# Shaping a nanobody against a biotin carboxyl carrier protein

The target was the biotin carboxyl carrier protein of acetyl-CoA carboxylase from Saccharopolyspora.

Target sequence: MSTVEAHVPGVFYRRPSPDAAPFIEAGSVVEAGQTIALIEIMKTFNEVKADKSCRVSKILLDDGDEVDVGQTMFEVDEP

Starting nanobody, numbered sequentially along the chain: QVQLQESGGGLVQAGGSLRLSCAASERSSNRSTMGWFRQAPGREREFLAQISWKRGSTYYAESVKDRTTISRDNAKNTVYLEMNNLNADDTGIYFCAALVRPPDDKGETELYWGQGTQVTVSS

In silico complex, binder last:
Amino acid sequence: MSTVEAHVPGVFYRRPSPDAAPFIEAGSVVEAGQTIALIEIMKTFNEVKADKSCRVSKILLDDGDEVDVGQTMFEVDEP
Amino acid sequence: QVQLQESGGGLVQAGGSLRLSCAASERSSNRSTMGWFRQAPGREREFLAQISWKRGSTYYAESVKDRTTISRDNAKNTVYLEMNNLNADDTGIYFCAALVRPPDDKGETELYWGQGTQVTVSS
């Protein structure tokens, strides 16, 4: 089990917009470079990308949650 | 709705420091972060720093992080910006900003601005 930690602080979102489906769900298999969340800093949206292929086993935050640098956002395992 | 009032601007000499204050008049309290921007003549507003209101976590623009400090005083509902080693390129209008989440957590965040305070760096 590995984790994906925030590289910037801000407001976390699971989806690209309020009306859209989430980028991923628990159980999703993702590829390197795939966007899996956004972090908002003063209305600038920063993409959170998977750094390698993995399966997202747990999503620890919801839309609108604050996140700090180094805080775990996802648990991941082998695809 | 939040109203923001900056203070502490004025004329400073090159090599000097500024310390700005931003008092917030908060009516409803889903404020997430506060921060500072600046705007030099003929340029777009530039992000400088933000601070998380609940957690106090800070984040700085790379260009200024080595000489800039953002801080807060929650009891006074006030945010501060300190910047050292000023030069002529630091001249501009400095704006306080607040990012506010809607009370029901279902709408988009809103960014509120103060009126700005002028900082002029002379040689």
């Amino acid at each position: 089990m590995s984790t994906v930690e925030a590289h910037v602080p801000g407001v976390f979102y699971r989806r690209p917009s309020p009306d859209a489906a989430p980028f991923i769900e628990a159980g999703s298999v993702v590829e390197a470079g795939q966007t899996i969340a956004l972090i908002e800093i003063m209305k600038t949206f920063n993409e959170v990308k998977a750094d390698k292929s993995c399966r997202v086993s747990k999503i620890l935050l919801d839309d609108g949650d604050e996140v700090d640098v180094g805080q775990t956002m996802f648990e991941v395992d082998e695809p | 709705q939040v109203q923001l009032q900056e203070s502490g601007g004025g004329l400073v000499q090159a090599g000097g420091s500024l310390r700005l204050s931003c008092a917030a008049s908060e009516r409803s309290s889903n404020r997430s972060t506060m921060g500072w921007f600046r705007q030099a003549p003929g340029r777009e507003r530039e992000f400088l720093a933000q601070i998380s209101w609940k957690r106090g976590s800070t984040y700085y623009a790379e260009s200024v992080k080595d000489r800039t400090t953002i801080s807060r005083d929650n009891a006074k509902n006030t945010v501060y910006l300190e910047m050292n080693n000023l030069n002529a390129d630091d001249t501009g209008i400095y704006f306080c900003a607040a990012l506010v989440r809607p009370p029901d957590d279902k709408g988009e965040t809103e960014l509120y601005w103060g009126q700005g305070t002028q900082v002029t760096v002379s040689s």

All structures and changes in binding described here came from computation, not from experiment.

## The CDR loops around target residues E40 to K43

Trial 1 combined T33S in the binder's CDR1 with T109R in CDR3. T33 only grazed target M42, while T109 lay against target E40 and hydrogen bonded to E40 and K43. Next to the starting nanobody, the variant was predicted to bind better, and it became the working design.

S33 remained marginal. R109 gave up E40 but kept a backbone hydrogen bond to target K43, reached V11, and hydrogen bonded to Y13 and the G64 backbone. Binder E108 gained a salt bridge to target K43, while binder R101 stopped packing against target G64. Arginine's reach may have helped, although neither substitution was tested alone.

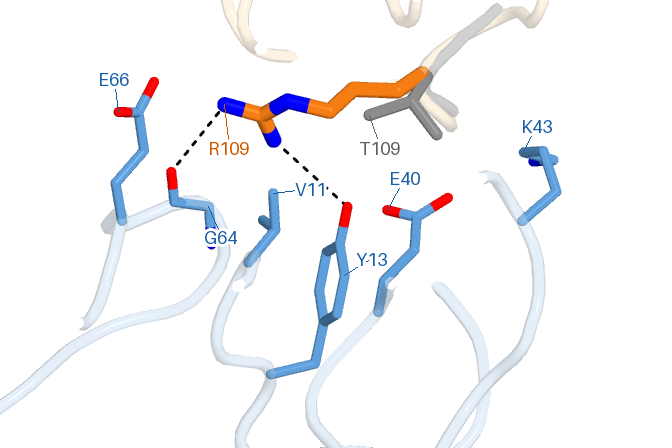
T109R is shown with the old side chain in gray, the new one in orange, and target residues including V11, Y13, K43 and G64 in blue. The close-ups each come from a single predicted structure, whose polar contacts are dashed; only those that persist from model to model count as bonds in the text.

Trial 2 made Q50E in CDR2, where the glutamine rested on target I41 and M42. In this variant the modelled interaction was weakened, so Q50 stayed. Glutamate touched the same residues, which suggested that the cost lay in placing a charge against a hydrophobic surface.

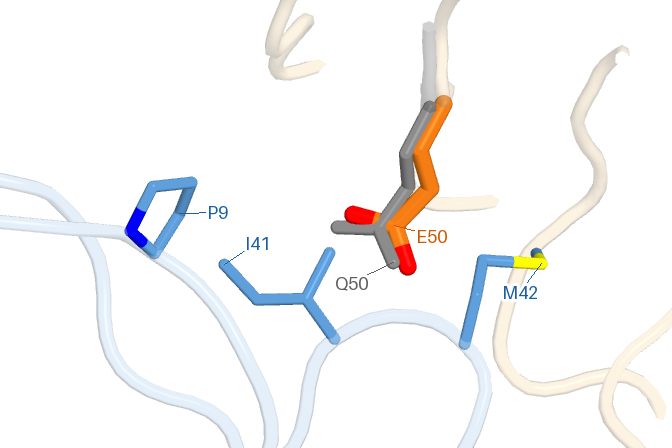
Q50E is shown beside target P9, I41 and M42.

Trial 3 paired Y59H in CDR2 with L99R in CDR3. Y59 covered target V8, P9 and I41, and L99 leaned on target K43. The pair was expected to weaken the complex greatly and was dropped. No reliable pose emerged, so the new contacts were unknown. Histidine may have covered the nonpolar patch less well, or arginine may have been repelled by target K43.

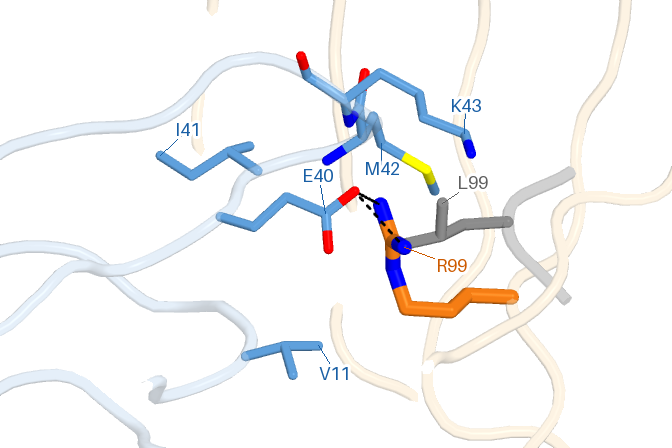
L99R is shown with target V11, E40, I41, M42 and K43.

## CDR3 and CDR2 along target residues D63 to D68

Trial 4 introduced G107R and E108R in CDR3. G107 had no lasting contact, whereas E108 touched target P18 and formed the salt bridge to K43. With both arginines in place, the binder was predicted to outbind the working design, and both were carried forward.

R107 settled against target D63, and R108 only brushed Y13. Elsewhere, binder S32 gained a hydrogen bond to target E66, and binder L99 and R109 packed against target M42 and E40, respectively. A more positive loop plausibly suited this acidic surface enough to offset the lost salt bridge.

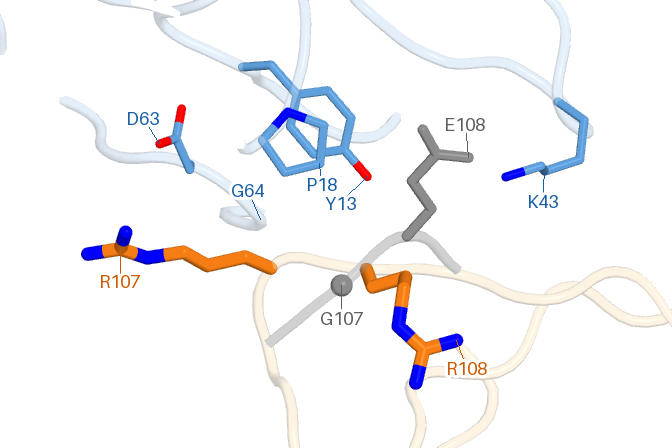
G107R and E108R are shown with target Y13, P18, K43, D63 and G64.

Trial 5 made R55Y in CDR2, replacing an arginine that lay against target D68 and formed a salt bridge with it. Set against the working design, the variant was a stronger predicted binder, and Y55 was kept. The tyrosine spread across target E66, V67 and D68 and hydrogen bonded to the E66 backbone, while binder Q50 gained a hydrogen bond to the backbone of target P9. Broad contact from a ring was apparently worth more here than a charge pair.

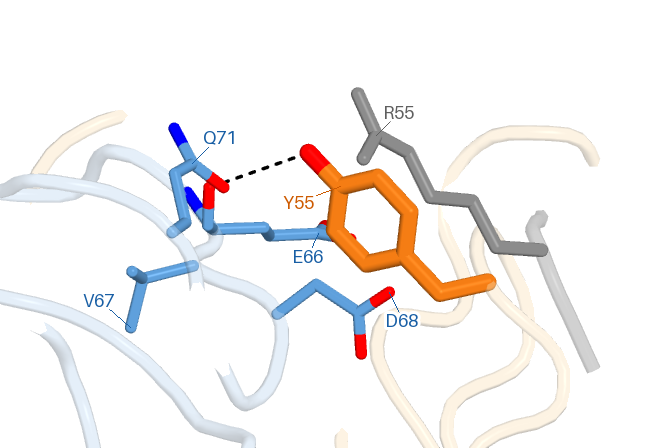
R55Y is shown beside target E66, V67, D68 and Q71.

Trial 6 made E110D at a CDR3 position with no persistent target contact. The variant was expected to bind about as well as the working design, which retained E110. Aspartate made no steady contact either, so shortening the side chain while keeping its charge probably changed little at the interface.

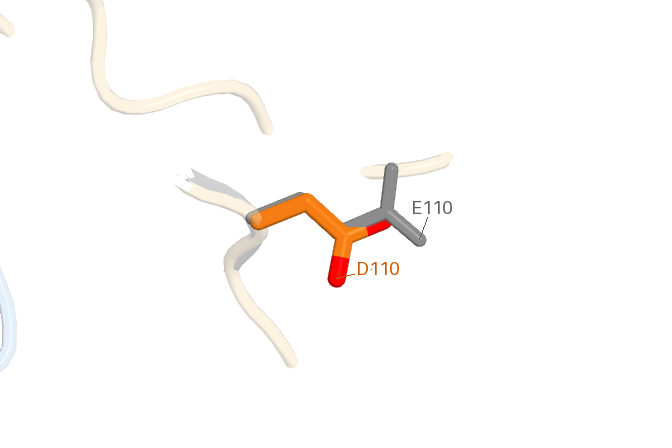
E110D is shown with no target residue near enough to draw.

Trial 7 made S57W in CDR2, where serine touched target P9 and hydrogen bonded to D68. Compared with the working design, the variant was computed to bind better, and W57 was adopted.

Tryptophan kept a hydrogen bond to target D68 and lay along E66, V67 and D68. The hydrogen bonds recently gained by binder S32, Q50 and Y55 disappeared, but binder S52 bonded to target E66, and binder L99 and R107 met target E40 and R15, respectively. The likely advantage was that an indole ring can donate a hydrogen bond, as serine can, while burying much more surface.

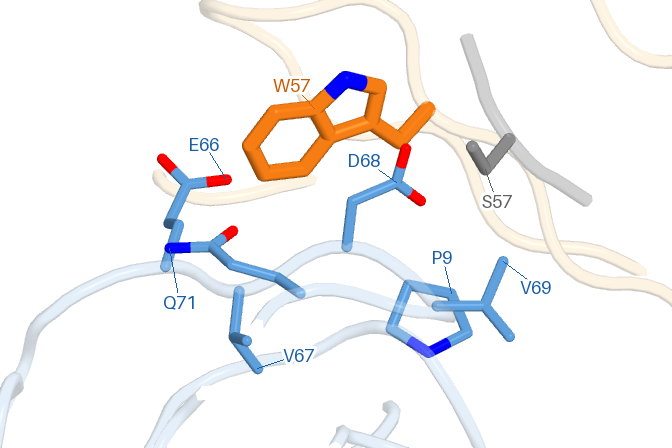
S57W is shown with target residues including P9, E66, V67 and D68.

## The M42 patch and its surroundings

Trial 8 combined S32G in CDR1 with L99V in CDR3. S32 skimmed target V11 and E66, while L99 fitted against target E40, M42 and K43. In this variant the predicted interaction was greatly weakened, and neither substitution was kept.

V99 held only target M42, and G32 just grazed E66. Binder R107 lost its packing against target R15 and D63, although binder Q50 and R109 gained contacts with the target's M42 backbone and V11, respectively. Valine was probably too short to fill leucine's place, but glycine may also have loosened CDR1.

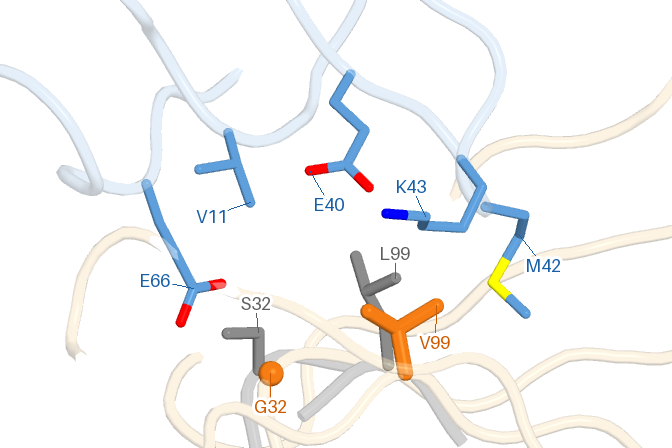
L99V and S32G are shown with target V11, E40, M42, K43 and E66.

Trial 9 made R108S in CDR3, removing an arginine that rested on target P18. The substitution was expected to leave the strength of the complex essentially unchanged, and R108 stayed. Serine made only glancing contact with target Y13 and P18. Arginine thus seemed dispensable here, hinting that trial 4 owed more to gaining R107 or removing E108.

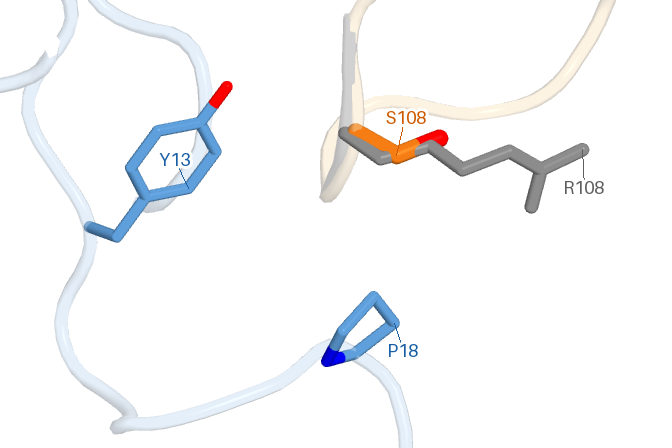
R108S is shown beside target Y13 and P18.

Trial 10 paired A97F with R109L, both in CDR3. A97 lightly touched target M42, while R109 lay against target E40 and made hydrogen bonds to K43 and the G64 backbone. With these substitutions in place, the modelled binder fell far short of the working design and was set aside. It could not be placed on the target with confidence. Phenylalanine may have crowded target M42, and leucine lacked arginine's hydrogen bonding side chain, but their effects could not be separated.

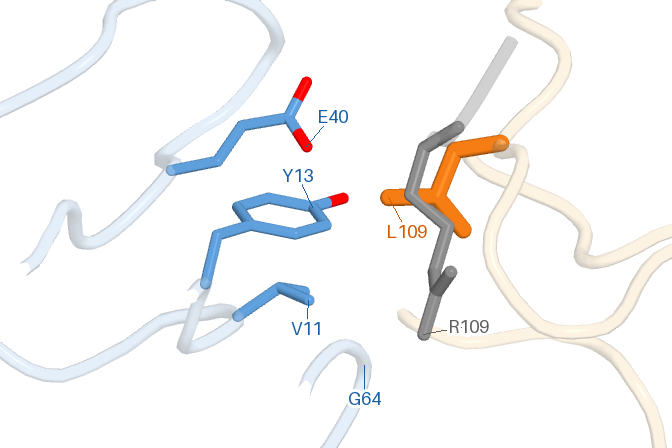
R109L is shown near target V11, Y13, E40 and G64, with the variant laid onto the working design's pose.

Trial 11 made S52T in CDR2, where serine hydrogen bonded to target E66. Set against the working design, the variant was a much weaker predicted binder, so S52 remained. Threonine kept that bond and added packing against E66. The backbones of binder W53 and K54 also bonded to target E66, and binder Q50 to the target's M42 backbone. These contacts did not explain the loss, though the extra methyl group might have strained the loop.

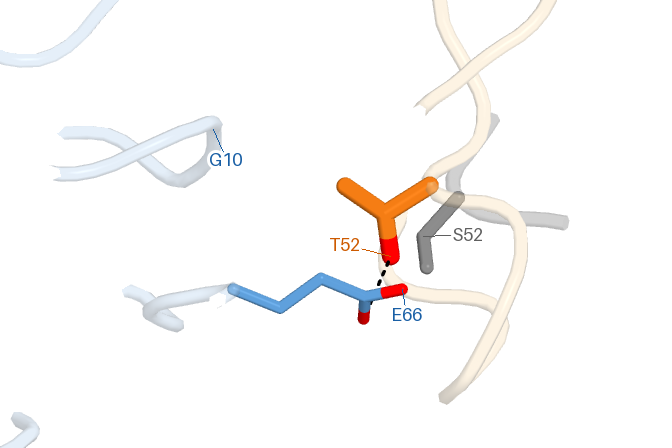
S52T is shown beside target G10 and E66.

Trial 12 combined S32I in CDR1 with R109P in CDR3. S32 scarcely reached target V11 and E66, whereas R109 engaged target E40, K43 and G64. The variant was predicted to bind about as well as the working design and was not adopted.

Proline retained only the backbone hydrogen bond to target K43, but isoleucine packed against V11 and E66. Binder R101 took over the bond to target G64, and binder R108 engaged target Y13 and the R15 backbone. Binder R107 moved away from target R15 and lost its hydrogen bond to P18. Gains and losses seemed to cancel.

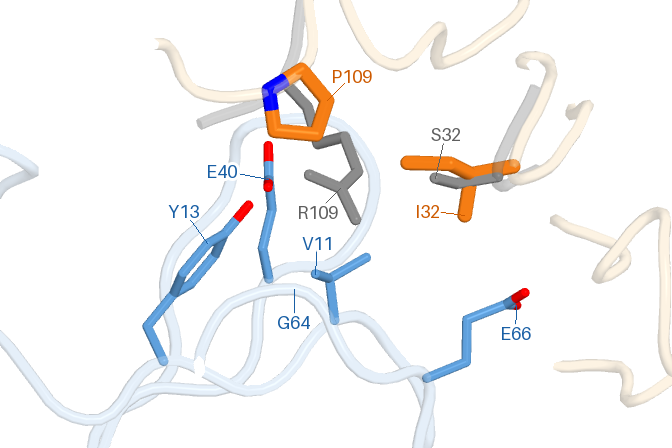
R109P and S32I are shown with target V11, Y13, E40, G64 and E66.

Trial 13 made Q50L at the CDR2 glutamine lying against target I41 and M42. Next to the working design, this variant was predicted to bind worse, and Q50 was retained. Leucine touched the same residues, so the contacts offered no explanation. Since both a charged and a nonpolar replacement fell short, glutamine's neutral, polar amide may have suited the site particularly well.

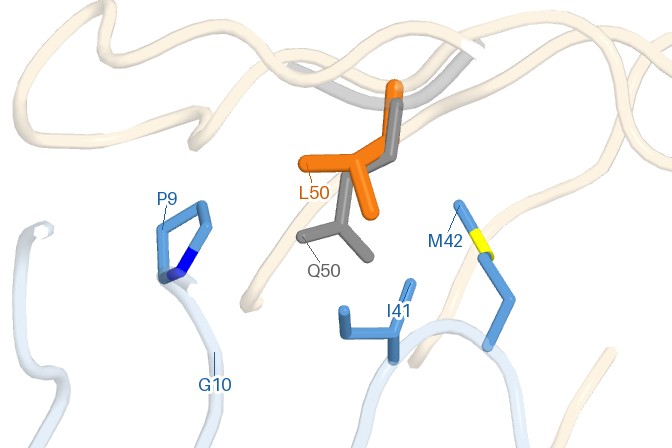
Q50L is shown with target P9, G10, I41 and M42.

## CDR3 near target residues Y13 to P18 and D62 to G64

Trial 14 made R109Y, replacing the arginine that touched target E40 and hydrogen bonded to K43 and G64. In this variant the computed interaction was weakened, so R109 stayed. Tyrosine met target V11 and kept the backbone bond to K43 but lost E40 and G64, while binder R107 no longer packed against target R15 and D63. Proline had also given up E40 and G64 in trial 12, so the difference may have been that no neighbours compensated this time.

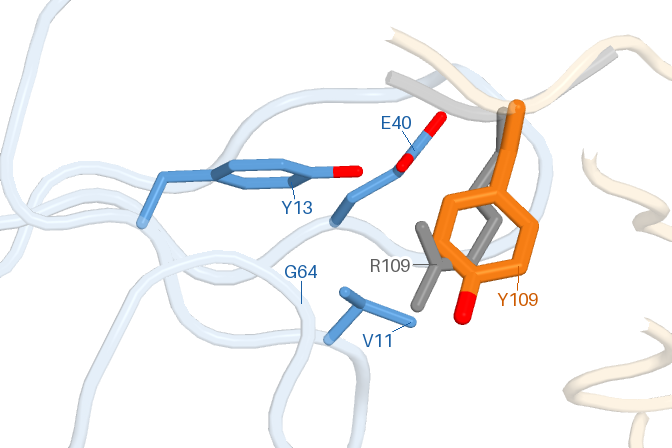
R109Y is shown beside target V11, Y13, E40 and G64.

Trial 15 paired A97I with K106R in CDR3. A97 sat at the edge of target M42, and K106 formed a salt bridge with target D62. The pair was expected to weaken the complex severely and was discarded. No dependable pose was found. Arginine preserved the positive charge, so suspicion fell on added bulk at binder position 97, as in trial 10, though neither trial isolated it.

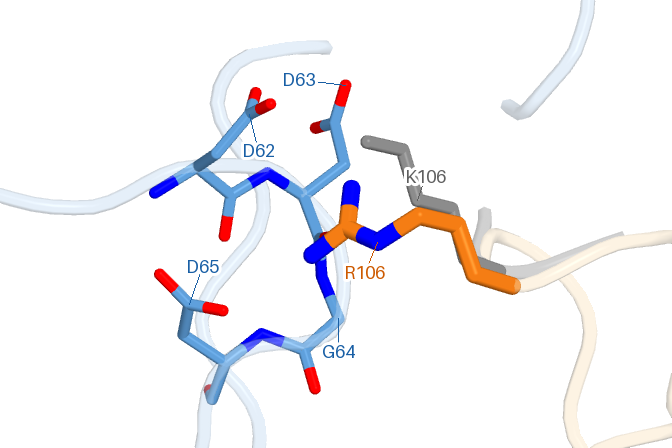
K106R is shown near target D62, D63, G64 and D65, with the variant laid onto the working design's pose.

Trial 16 combined Y55K in CDR2 with R107W in CDR3. Y55 rested on target E66. R107 lay against target R15, P18 and D63, forming a salt bridge to D63 and a hydrogen bond to the P18 backbone despite the like charge of R15. With both substitutions in place, the binder was predicted to underperform the working design by a wide margin, and neither was kept.

K55 hardly reached target E66. W107 touched target Y13, S17, P18 and D63 and made a backbone hydrogen bond to Y13, but the salt bridge was gone. Binder Q50 also lost target I41, and binder S52 lost its bond to target E66. Either the missing charge pair or the loosened CDR2 could have been responsible.

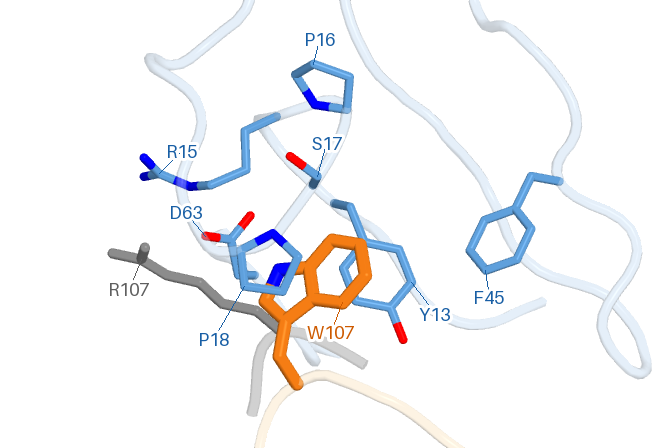
R107W is shown with target residues including Y13, R15, S17, P18 and D63.

Trial 17 paired G35L in CDR1 with R107Y in CDR3. G35 made faint contact with target M42, while R107 spanned target R15, P18 and D63. Set against the working design, the variant was a far weaker predicted binder and was rejected. Its pose was too uncertain to assign contacts. Leucine may have taken space needed by target M42, and tyrosine could not have supplied the salt bridge to D63.

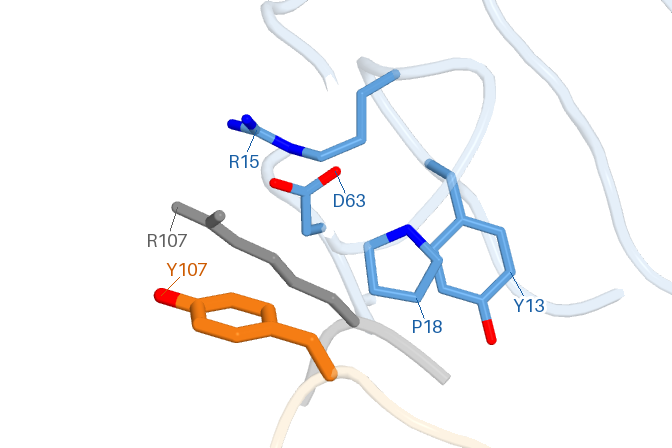
R107Y is shown near target Y13, R15, P18 and D63, with the variant laid onto the working design's pose.

## The whole interface

The best design was the one reached in trial 7, carrying T33S, R55Y, S57W, G107R, E108R and T109R. It was predicted to bind far better than the starting nanobody, and its interface was modelled with confidence.

Final sequence: QVQLQESGGGLVQAGGSLRLSCAASERSSNRSSMGWFRQAPGREREFLAQISWKYGWTYYAESVKDRTTISRDNAKNTVYLEMNNLNADDTGIYFCAALVRPPDDKRRRELYWGQGTQVTVSS

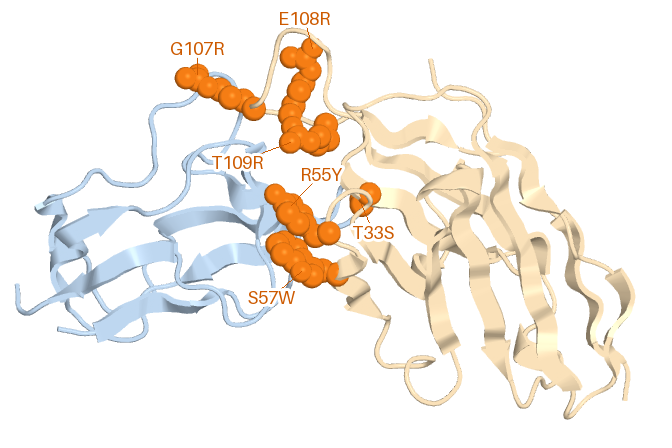
The final complex is shown with the target in pale blue, the binder in pale orange, and the side chains that differ from the start as orange spheres.

The predictions favored a largely hydrophobic cradle around target I41 and M42, built from binder F37, F47, Y59, L99 and L111, with a neutral glutamine at position 50. Along target E66 to D68, they favored aromatic side chains at binder positions 55 and 57 beside a small, hydrogen bonding serine at 52. In CDR3 they favored positive charge, with K106 and R107 pairing with target D62 and D63, and R109 reaching target E40 and G64. Binder positions 108 and 110 tolerated the single substitutions tried, and 109 accepted proline in the company of I32.

The clearest substitutions to avoid were S52T, Q50E, Q50L and R109Y, each predicted to weaken binding on its own. Less certainly, because they came from paired substitutions, the predictions also argued against bulk at binder positions 35 and 97 near target M42, a shorter or charged residue at 99, and loss of the tyrosines at 55 and 59 or the arginine at 107.